The binder covers a surface of a DUF4189 domain-containing protein from Rhizobiaceae where strands lie beside a helix. The strands offer backbone for hydrogen bonding, while the helix and a nearby tryptophan form a largely hydrophobic patch with polar and charged residues at its rim.

Target sequence: MTGMRRLVTILCVTLSAVSAGAQDGGRKAIAYVQAPEMSSGLCAEKDAASAIDCAVKQCIEGGGTVEACEVNAVCSPGNWSVDIFMMADGGPHWHQFSCGWQTRELALKAAELACSNAKEDGLIECTAVQLIDEDGTVTEAPFT

The starting design is a 76-residue minibinder that meets this surface mainly through its fifth strand and its helix.

Starting sequence: MYEVIEEEDSVIAKNKDGFEIKFPKDADGLEVYEFTLKFPNGTEVKLYERSDFESVDELFESKFNFYDKIYEEVQQ

This is the structural model for those sequences.
Amino acid sequence: MTGMRRLVTILCVTLSAVSAGAQDGGRKAIAYVQAPEMSSGLCAEKDAASAIDCAVKQCIEGGGTVEACEVNAVCSPGNWSVDIFMMADGGPHWHQFSCGWQTRELALKAAELACSNAKEDGLIECTAVQLIDEDGTVTEAPFT
Amino acid sequence: MYEVIEEEDSVIAKNKDGFEIKFPKDADGLEVYEFTLKFPNGTEVKLYERSDFESVDELFESKFNFYDKIYEEVQQ
């Protein structure tokens, strides 16, 4: 009966929320959930699992369904995030969130590159509209 | 340019500045893709992104080039 410790494979995915003790500095995870054109959720919590649960709950309470509310981004630690508004020809629009950036400047550069790529792919509008800090505090992004 | 390191269950791409992306080998066709970024300063971030791709190589190349380019511009 060699290799009876296959239980290890079961644990590795379910415990992706926290490395033991490495995040004792109060570094929060952040999660972004969206139900397209229906609702959304944004939560910064003590770990990724808590942030996801919080953001899904917000999305559902705001009018999404369990099936429609999907995780778009989760970062642990959350660091700086940017909210990017995108619109395709014909009117469909959505938000893309990019998180985990160590500085505001990196988050803004990520939005700039994502928008350059999106416009090359045919989107008619792409703009960083908000910055979000590690606590989930939202401010308007500087536009140029 | 990046170096690819293959592990038993995952693939790691690393550039010469120390930026790494790690993701599972069997991630084809996932609606949510889990991968880990490691920045040159040692910070690690685990990401879950909705993705629609035909192969792991397509996802890897897209994400690595995106993040590496951003990091390269800021460090210069």

Every structure and binding outcome here is a computed prediction, and none has been measured.

## Mutant 1: F66Y

Phe66, in the binder's helix, lies against the target's Trp101, Ala110, Leu113 and Ala114. If the binder is given F66Y, it will likely bind the target no differently. The tyrosine keeps Ala110 and Leu113 and hydrogen-bonds to the Ala110 backbone, but leaves Trp101 and Ala114, and binder Arg50 loses its salt bridge to target Glu70. The new bond may offset these losses. The starting design remains the best design so far.

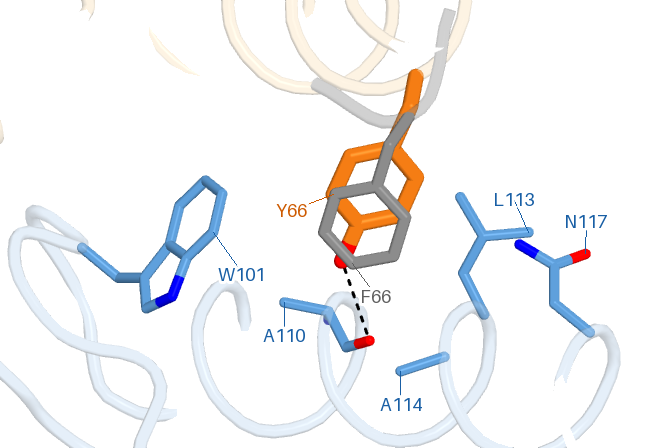
F66Y, with the old side chain in gray, the new one in orange, and target Trp101, Ala110, Leu113 and Ala114 in blue. Dashes in these pictures mark polar contacts in a single prediction; the text goes by what most predictions agree on, which may be fewer bonds.

## Mutant 2: E34Y+E49R

Binder Glu34 and Glu49 sit on the fourth and fifth strands, neither in lasting contact with the target. Per the model, E34Y+E49R probably impairs recognition of the target. No reliable complex is predicted, and the original contacts do not explain the loss. Removing two negative charges and adding a positive one might disturb the binder's own sheet, but neither substitution can be blamed individually.

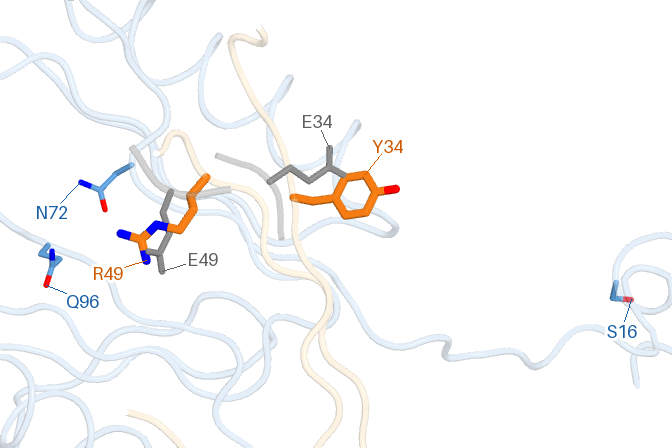
E34Y+E49R, with target Ser16, Asn72 and Gln96.

## Mutant 3: I70N

Ile70, in the binder's helix, nestles among target Trp101, Lys109, Ala110 and Leu113. Predicted binding with I70N worsens, and the mutant cannot be placed on the target with confidence. An amide probably gives up its hydrogen bonds to water here without finding replacements on so nonpolar a surface.

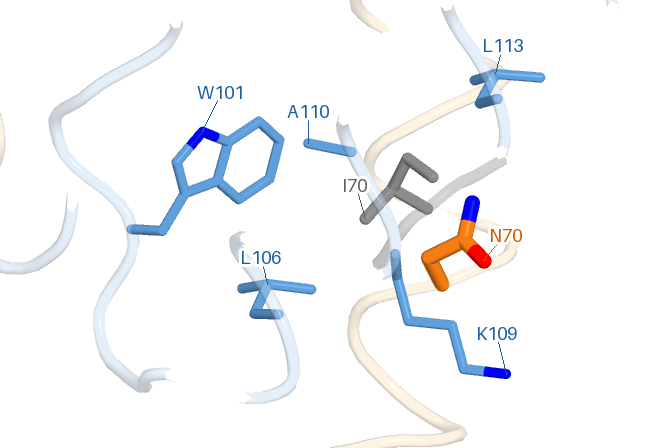
I70N, with target Trp101, Leu106, Lys109, Ala110 and Leu113.

## Mutant 4: R50S

Arg50, on the binder's fifth strand, forms a salt bridge with target Glu70. With R50S, the modelled hold of the binder on the target is essentially unchanged. The mutant's placement is uncertain, so its contacts cannot be read. Since serine cannot make a salt bridge, the result suggests that this charge pair contributes little. Arg50 stays.

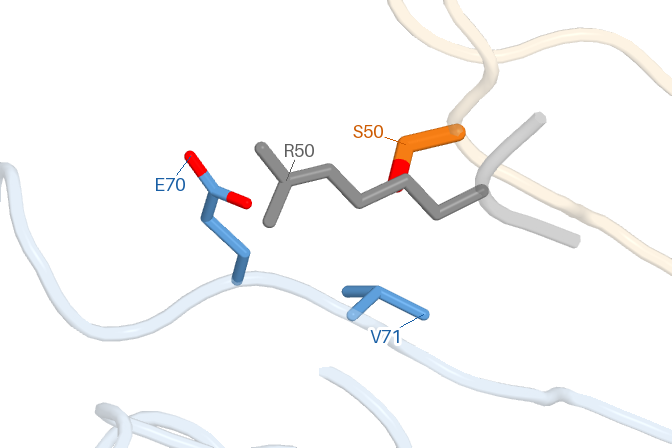
R50S laid onto the earlier design's pose, beside target Glu70 and Val71.

## Mutant 5: V45Y

Val45, also on the binder's fifth strand, rests against target Cys75 and Gly100. In predicted binding, V45Y makes the binder inferior to the best design so far. No trustworthy arrangement of the two chains emerges. Glycine lets a neighbor come close to the backbone, and a space that suits valine plausibly has no room for a tyrosine ring.

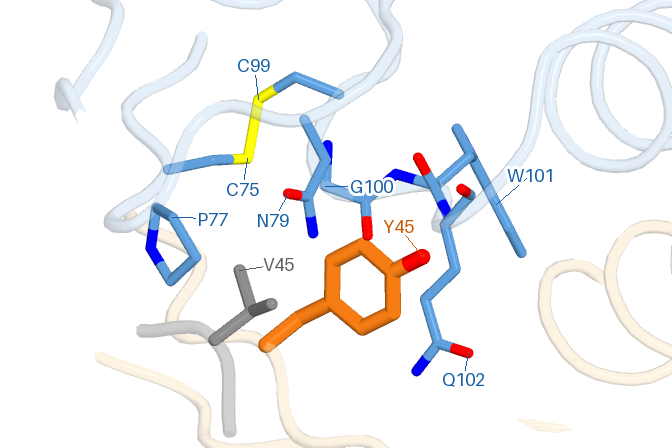
V45Y laid onto the earlier design's pose, near target Cys75, Pro77, Gly100 and Trp101.

## Mutant 6: I70Q

This substitution again replaces binder Ile70, the neighbor of target Trp101, Lys109, Ala110 and Leu113. Given I70Q, the binder is expected to bind the target worse. Its bound position is unresolved. Glutamine reaches farther than asparagine yet also falls short, which points to the polar amide as their shared problem.

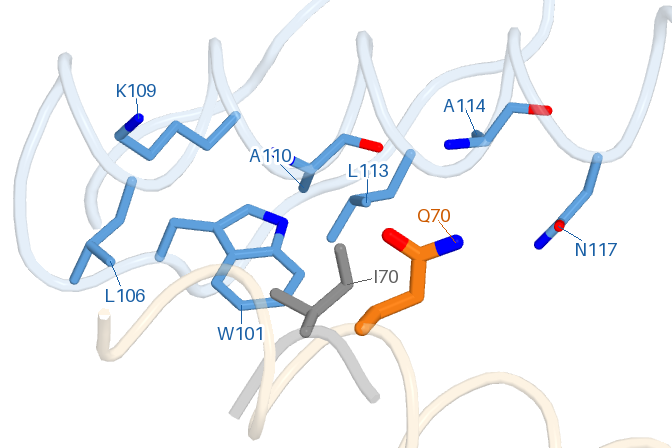
I70Q, with target residues including Trp101, Lys109, Ala110 and Leu113.

## Mutant 7: Y71S

Tyr71, in the binder's helix, hydrogen-bonds to target Gln102 and leans on Leu106. Per the model, Y71S probably impairs recognition of the target. The prediction settles on no clear complex. Serine keeps a hydroxyl but is probably too small and polar to cover the target's leucine.

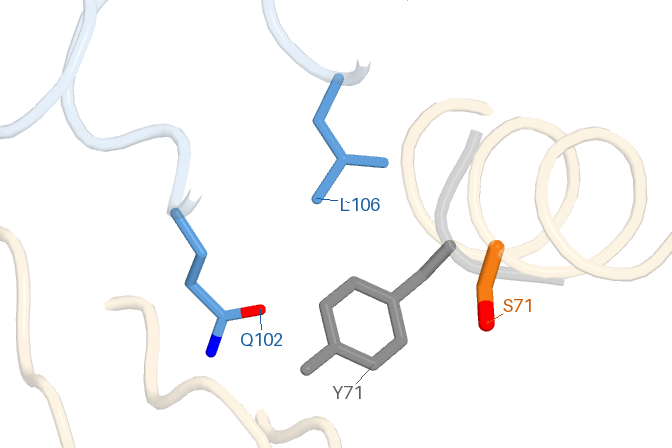
Y71S, with target Gln102 and Leu106.

## Mutant 8: E44V

Glu44, on the binder's fifth strand, only grazes target Ser76 and Pro77. Computed binding with E44V holds. The valine just brushes Pro77, so this position seems too peripheral for an exchange of charge for hydrophobicity to matter. The substitution is not kept.

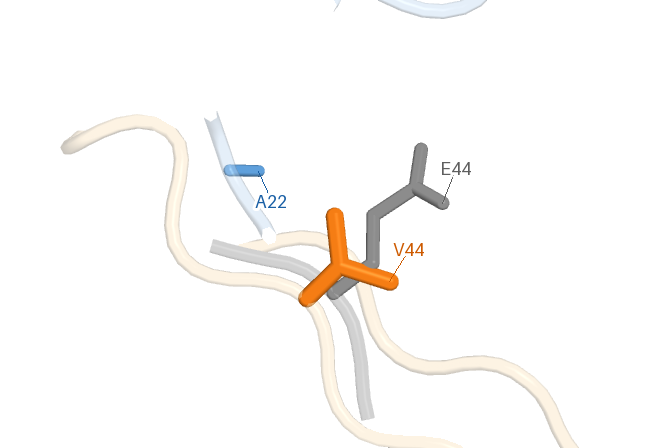
E44V, with the old binder laid onto the new pose and target Ala22 drawn.

## Mutant 9: L47S+I70R

Binder Leu47, on the fifth strand, covers target Cys75, while binder Ile70 meets target Trp101, Lys109, Ala110 and Leu113. With L47S+I70R, the binder's predicted hold on the target loosens, and no dependable pose is found. Serine removes nonpolar surface, and arginine would bring a positive charge near target Lys109. Either or both could be responsible.

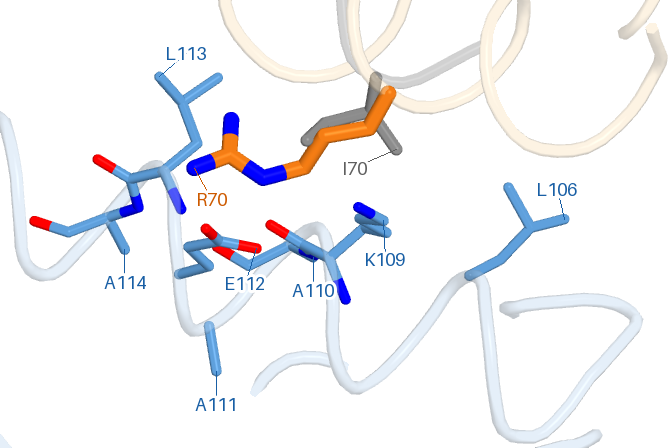
I70R laid onto the earlier design's pose, near target Leu106, Lys109, Ala110 and Leu113.

## Mutant 10: I70V

I70V takes one carbon from binder Ile70, where it touches target Trp101, Lys109, Ala110 and Leu113. In terms of modelled binding, it makes the binder superior to the best design so far, which until now is the starting design.

The binder shifts, and the valine keeps all those partners while adding target Leu106. Binder Val74 also reaches target Glu105. A smaller side chain that is still branched and hydrophobic may let the helix seat more comfortably. I70V is carried forward.

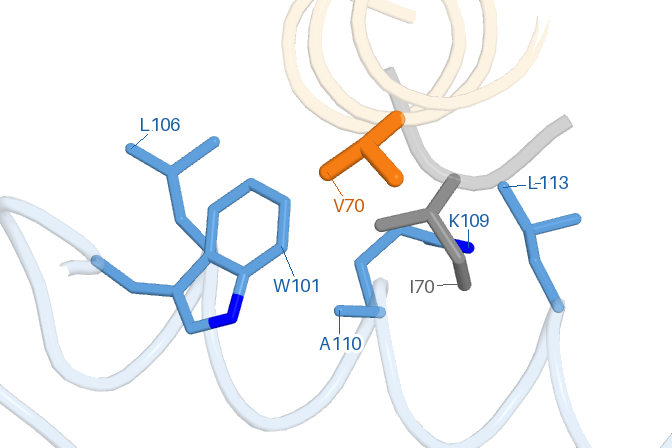
I70V, with target Trp101, Leu106, Lys109, Ala110 and Leu113.

## Mutant 11: D17N

Asp17 lies in a binder loop with no persistent target contact. If the binder is given D17N, it is predicted to bind the target far better. The asparagine also makes no steady contact, although the pose moves and binder Val74 parts from target Glu105. The contacts do not account for so large a gain, which may be an indirect effect of removing a negative charge. D17N joins I70V in the best design so far.

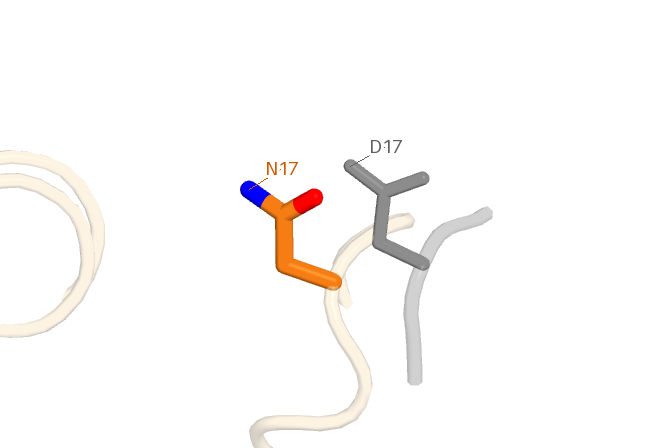
D17N, with the old binder laid onto the new pose and no target residue close enough to draw.

## Mutant 12: N41Q

In the best design so far, the binder's loop residue Asn41 makes only glancing contact with target Gln102. Per the model, N41Q probably leaves recognition of the target intact. Glutamine touches Gln102 just as lightly, so a longer reach for the same amide apparently adds nothing. Asn41 is retained.

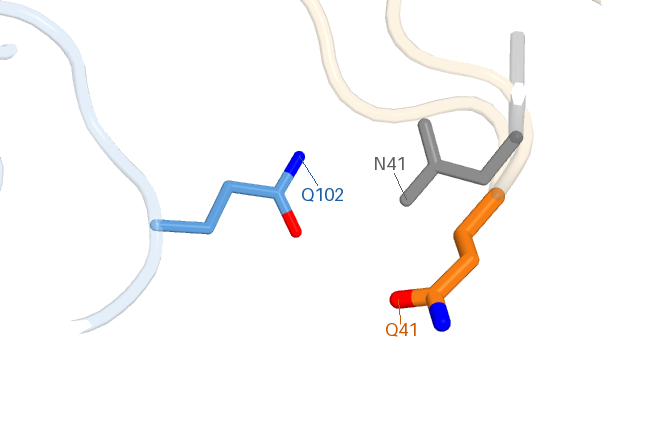
N41Q, with target Gln102.

## Mutant 13: V74F

Binder Val74, near the end of the helix, sits against target Leu106 and Lys109. Predicted binding with V74F holds steady. The ring keeps Leu106 and trades Lys109 for Glu105, while binder Val70 picks up target Leu113. This edge of the interface seems to accommodate extra bulk without rewarding it, and the valine stays.

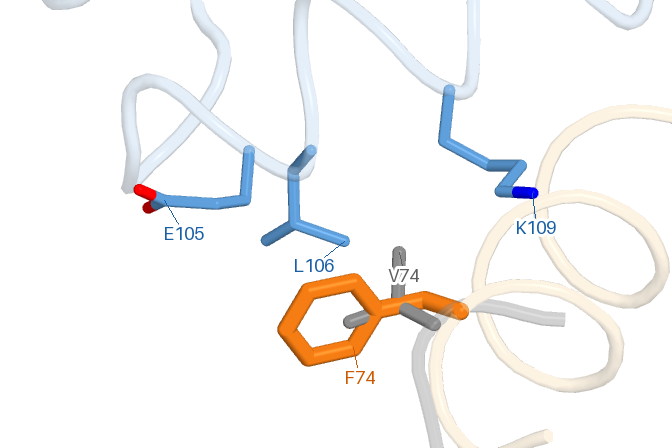
V74F, with target Glu105, Leu106 and Lys109.

## Mutant 14: K46I

Lys46, on the binder's fifth strand, shares a backbone hydrogen bond with target Ser76. With K46I, the computed hold on the target is about the same. Isoleucine preserves that bond, as is reasonable for an interaction that uses no side-chain atoms. Binder Arg50 gains packing against target Glu70, and binder Val74 against target Glu105, to no evident benefit. K46I is set aside.

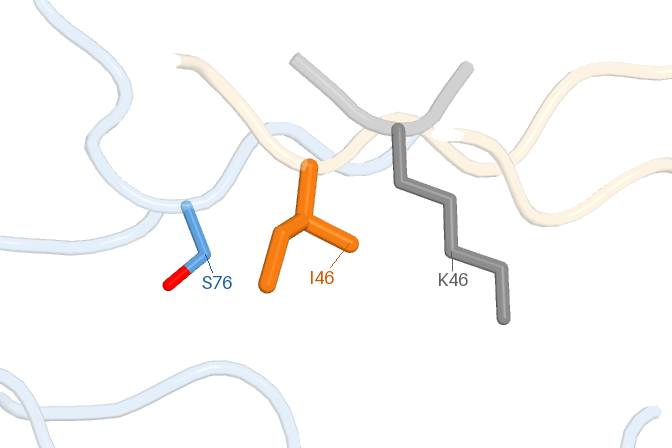
K46I, with target Ser76.

## Mutant 15: Y48K

Tyr48, on the binder's fifth strand, lies over target Val71 and Val74 and pairs its backbone with the latter. In predicted binding, Y48K makes the binder superior to the best design so far.

The lysine forms a salt bridge with target Glu70, and its backbone now bonds to target Asn72 as the pose shifts. Binder Phe39 gains target Gly100 and Trp101, and binder Asn41 settles against target Gln102. In exchange, binder Thr43, Val45 and Lys46 lose their respective contacts with target Gln102, Gly100 and Ser76. The gain could come from the charge pair, the altered strand pairing or the removal of a bulky ring. Y48K is carried forward.

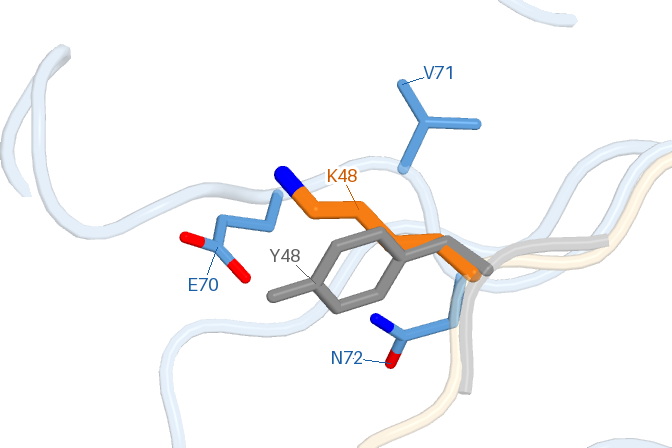
Y48K, with the old binder laid onto the new pose, beside target Glu70, Val71 and Asn72.

## Mutant 16: K46Q+V70Y

Binder Lys46 now pairs its backbone with target Val74, and binder Val70 fits among target Trp101, Leu106, Lys109 and Ala110. Given K46Q+V70Y, the binder is expected to bind the target far worse. No credible complex is obtained. Crowding by tyrosine is the likelier cause, since position 70 does well with a small residue and position 46 tolerates isoleucine in the earlier pose, but neither substitution is tested alone. Both are dropped.

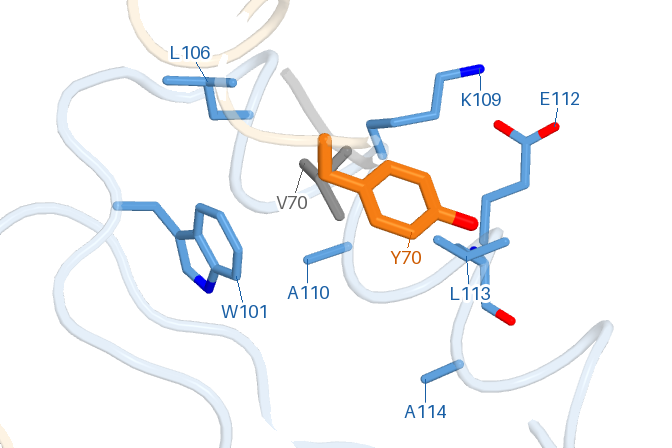
V70Y laid onto the earlier design's pose, near target Trp101, Leu106, Lys109 and Ala110.

## Mutant 17: L30Y+Y71V

Binder Leu30 is a loop residue without a regular target partner. Binder Tyr71 contacts target Trp101 and Leu106 and hydrogen-bonds to Gln102. Per the model, L30Y+Y71V probably leaves recognition of the target intact.

Tyr30 finds no partner either, and Val71 only skims Leu106. Binder Val74 gains target Glu105, while binder Glu73 comes near the like-charged target Glu112. Set beside Y71S, this hints that nonpolar character at position 71 matters more than the hydrogen bond, though L30Y might be compensating. Neither substitution is kept.

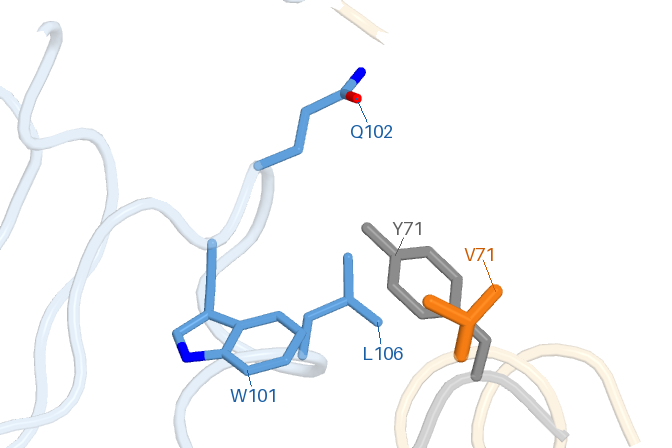
Y71V, with target Trp101, Gln102 and Leu106.

## Mutant 18: N41Q

N41Q recurs in the design carrying Lys48, where binder Asn41 rests against target Gln102. Modelled binding with the substitution holds. Glutamine keeps the contact and adds a hydrogen bond to Gln102, which may be worth little more than the bonds to water it replaces. Asn41 again stays.

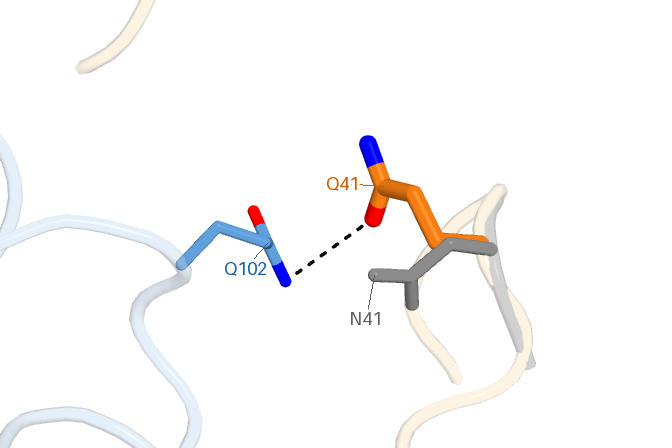
N41Q, beside target Gln102.

## Mutant 19: F23I+K48E

Phe23, on the binder's third strand, has no stable contact with the target. Binder Lys48 makes a salt bridge to target Glu70 and a backbone bond to target Asn72. With F23I+K48E, the predicted hold of the binder on the target tightens.

Ile23 stays out of the interface. Glu48 gives up the salt bridge and, as the pose shifts, meets target Val74 through both packing and a backbone bond. Binder Thr43, Val45 and Lys46 recover target Gln102, Gly100 and Ser76, while binder Phe39 and Asn41 lose the packing gained with Y48K. The restored strand pairing may outweigh the lost charge pair, or Ile23 may help through the binder's fold; the two effects cannot be separated. Both substitutions are kept.

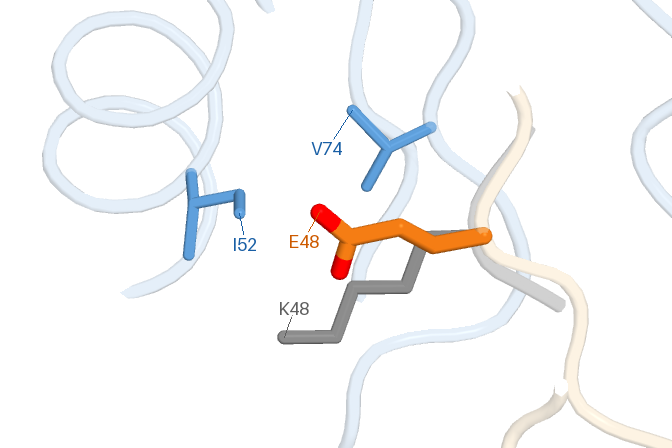
K48E, with the old binder laid onto the new pose, near target Ile52 and Val74.

## What the target wants from a binder

The best design overall is mutant 19, which differs from the start by D17N+F23I+Y48E+I70V. It is predicted to bind far better than the starting design, through a confidently modelled interface.

Final sequence: MYEVIEEEDSVIAKNKNGFEIKIPKDADGLEVYEFTLKFPNGTEVKLEERSDFESVDELFESKFNFYDKVYEEVQQ

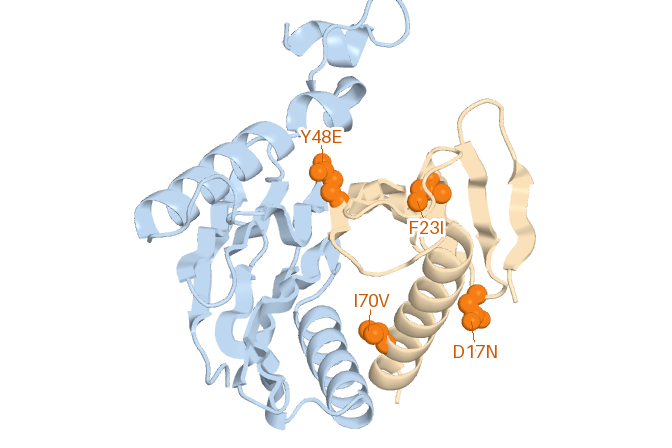
The whole final complex, with the target in pale blue, the binder in pale orange and the side chains that differ from the start as orange spheres.

The predictions favor a hydrophobic helix face, made of binder Phe66, Tyr67, Val70, Tyr71 and Val74, over target Trp101 and the helix from Leu106 to Ala114. Binder position 70 does best with a small, branched, nonpolar side chain. Position 66 accepts phenylalanine or tyrosine, position 74 accepts valine or phenylalanine, and position 71 appears to need some nonpolar bulk.

They also favor backbone pairing of binder residues 46, 48 and 50 with target Ser76, Val74 and Asn72, with the binder's aliphatic Val45 and Leu47 covering target Cys75. At position 48, designs with a flexible residue of either charge outrank those with tyrosine, although glutamate is seen only alongside F23I. Salt bridges to target Glu70 appear optional, and an added hydrogen bond to target Gln102 brings no clear gain. Away from the interface, asparagine is strongly favored over aspartate at binder position 17.

The predictions argue against polar amides at binder position 70, serine at 71 and tyrosine at 45. They also disfavor E34Y+E49R, L47S+I70R and especially K46Q+V70Y, each judged only as a pair.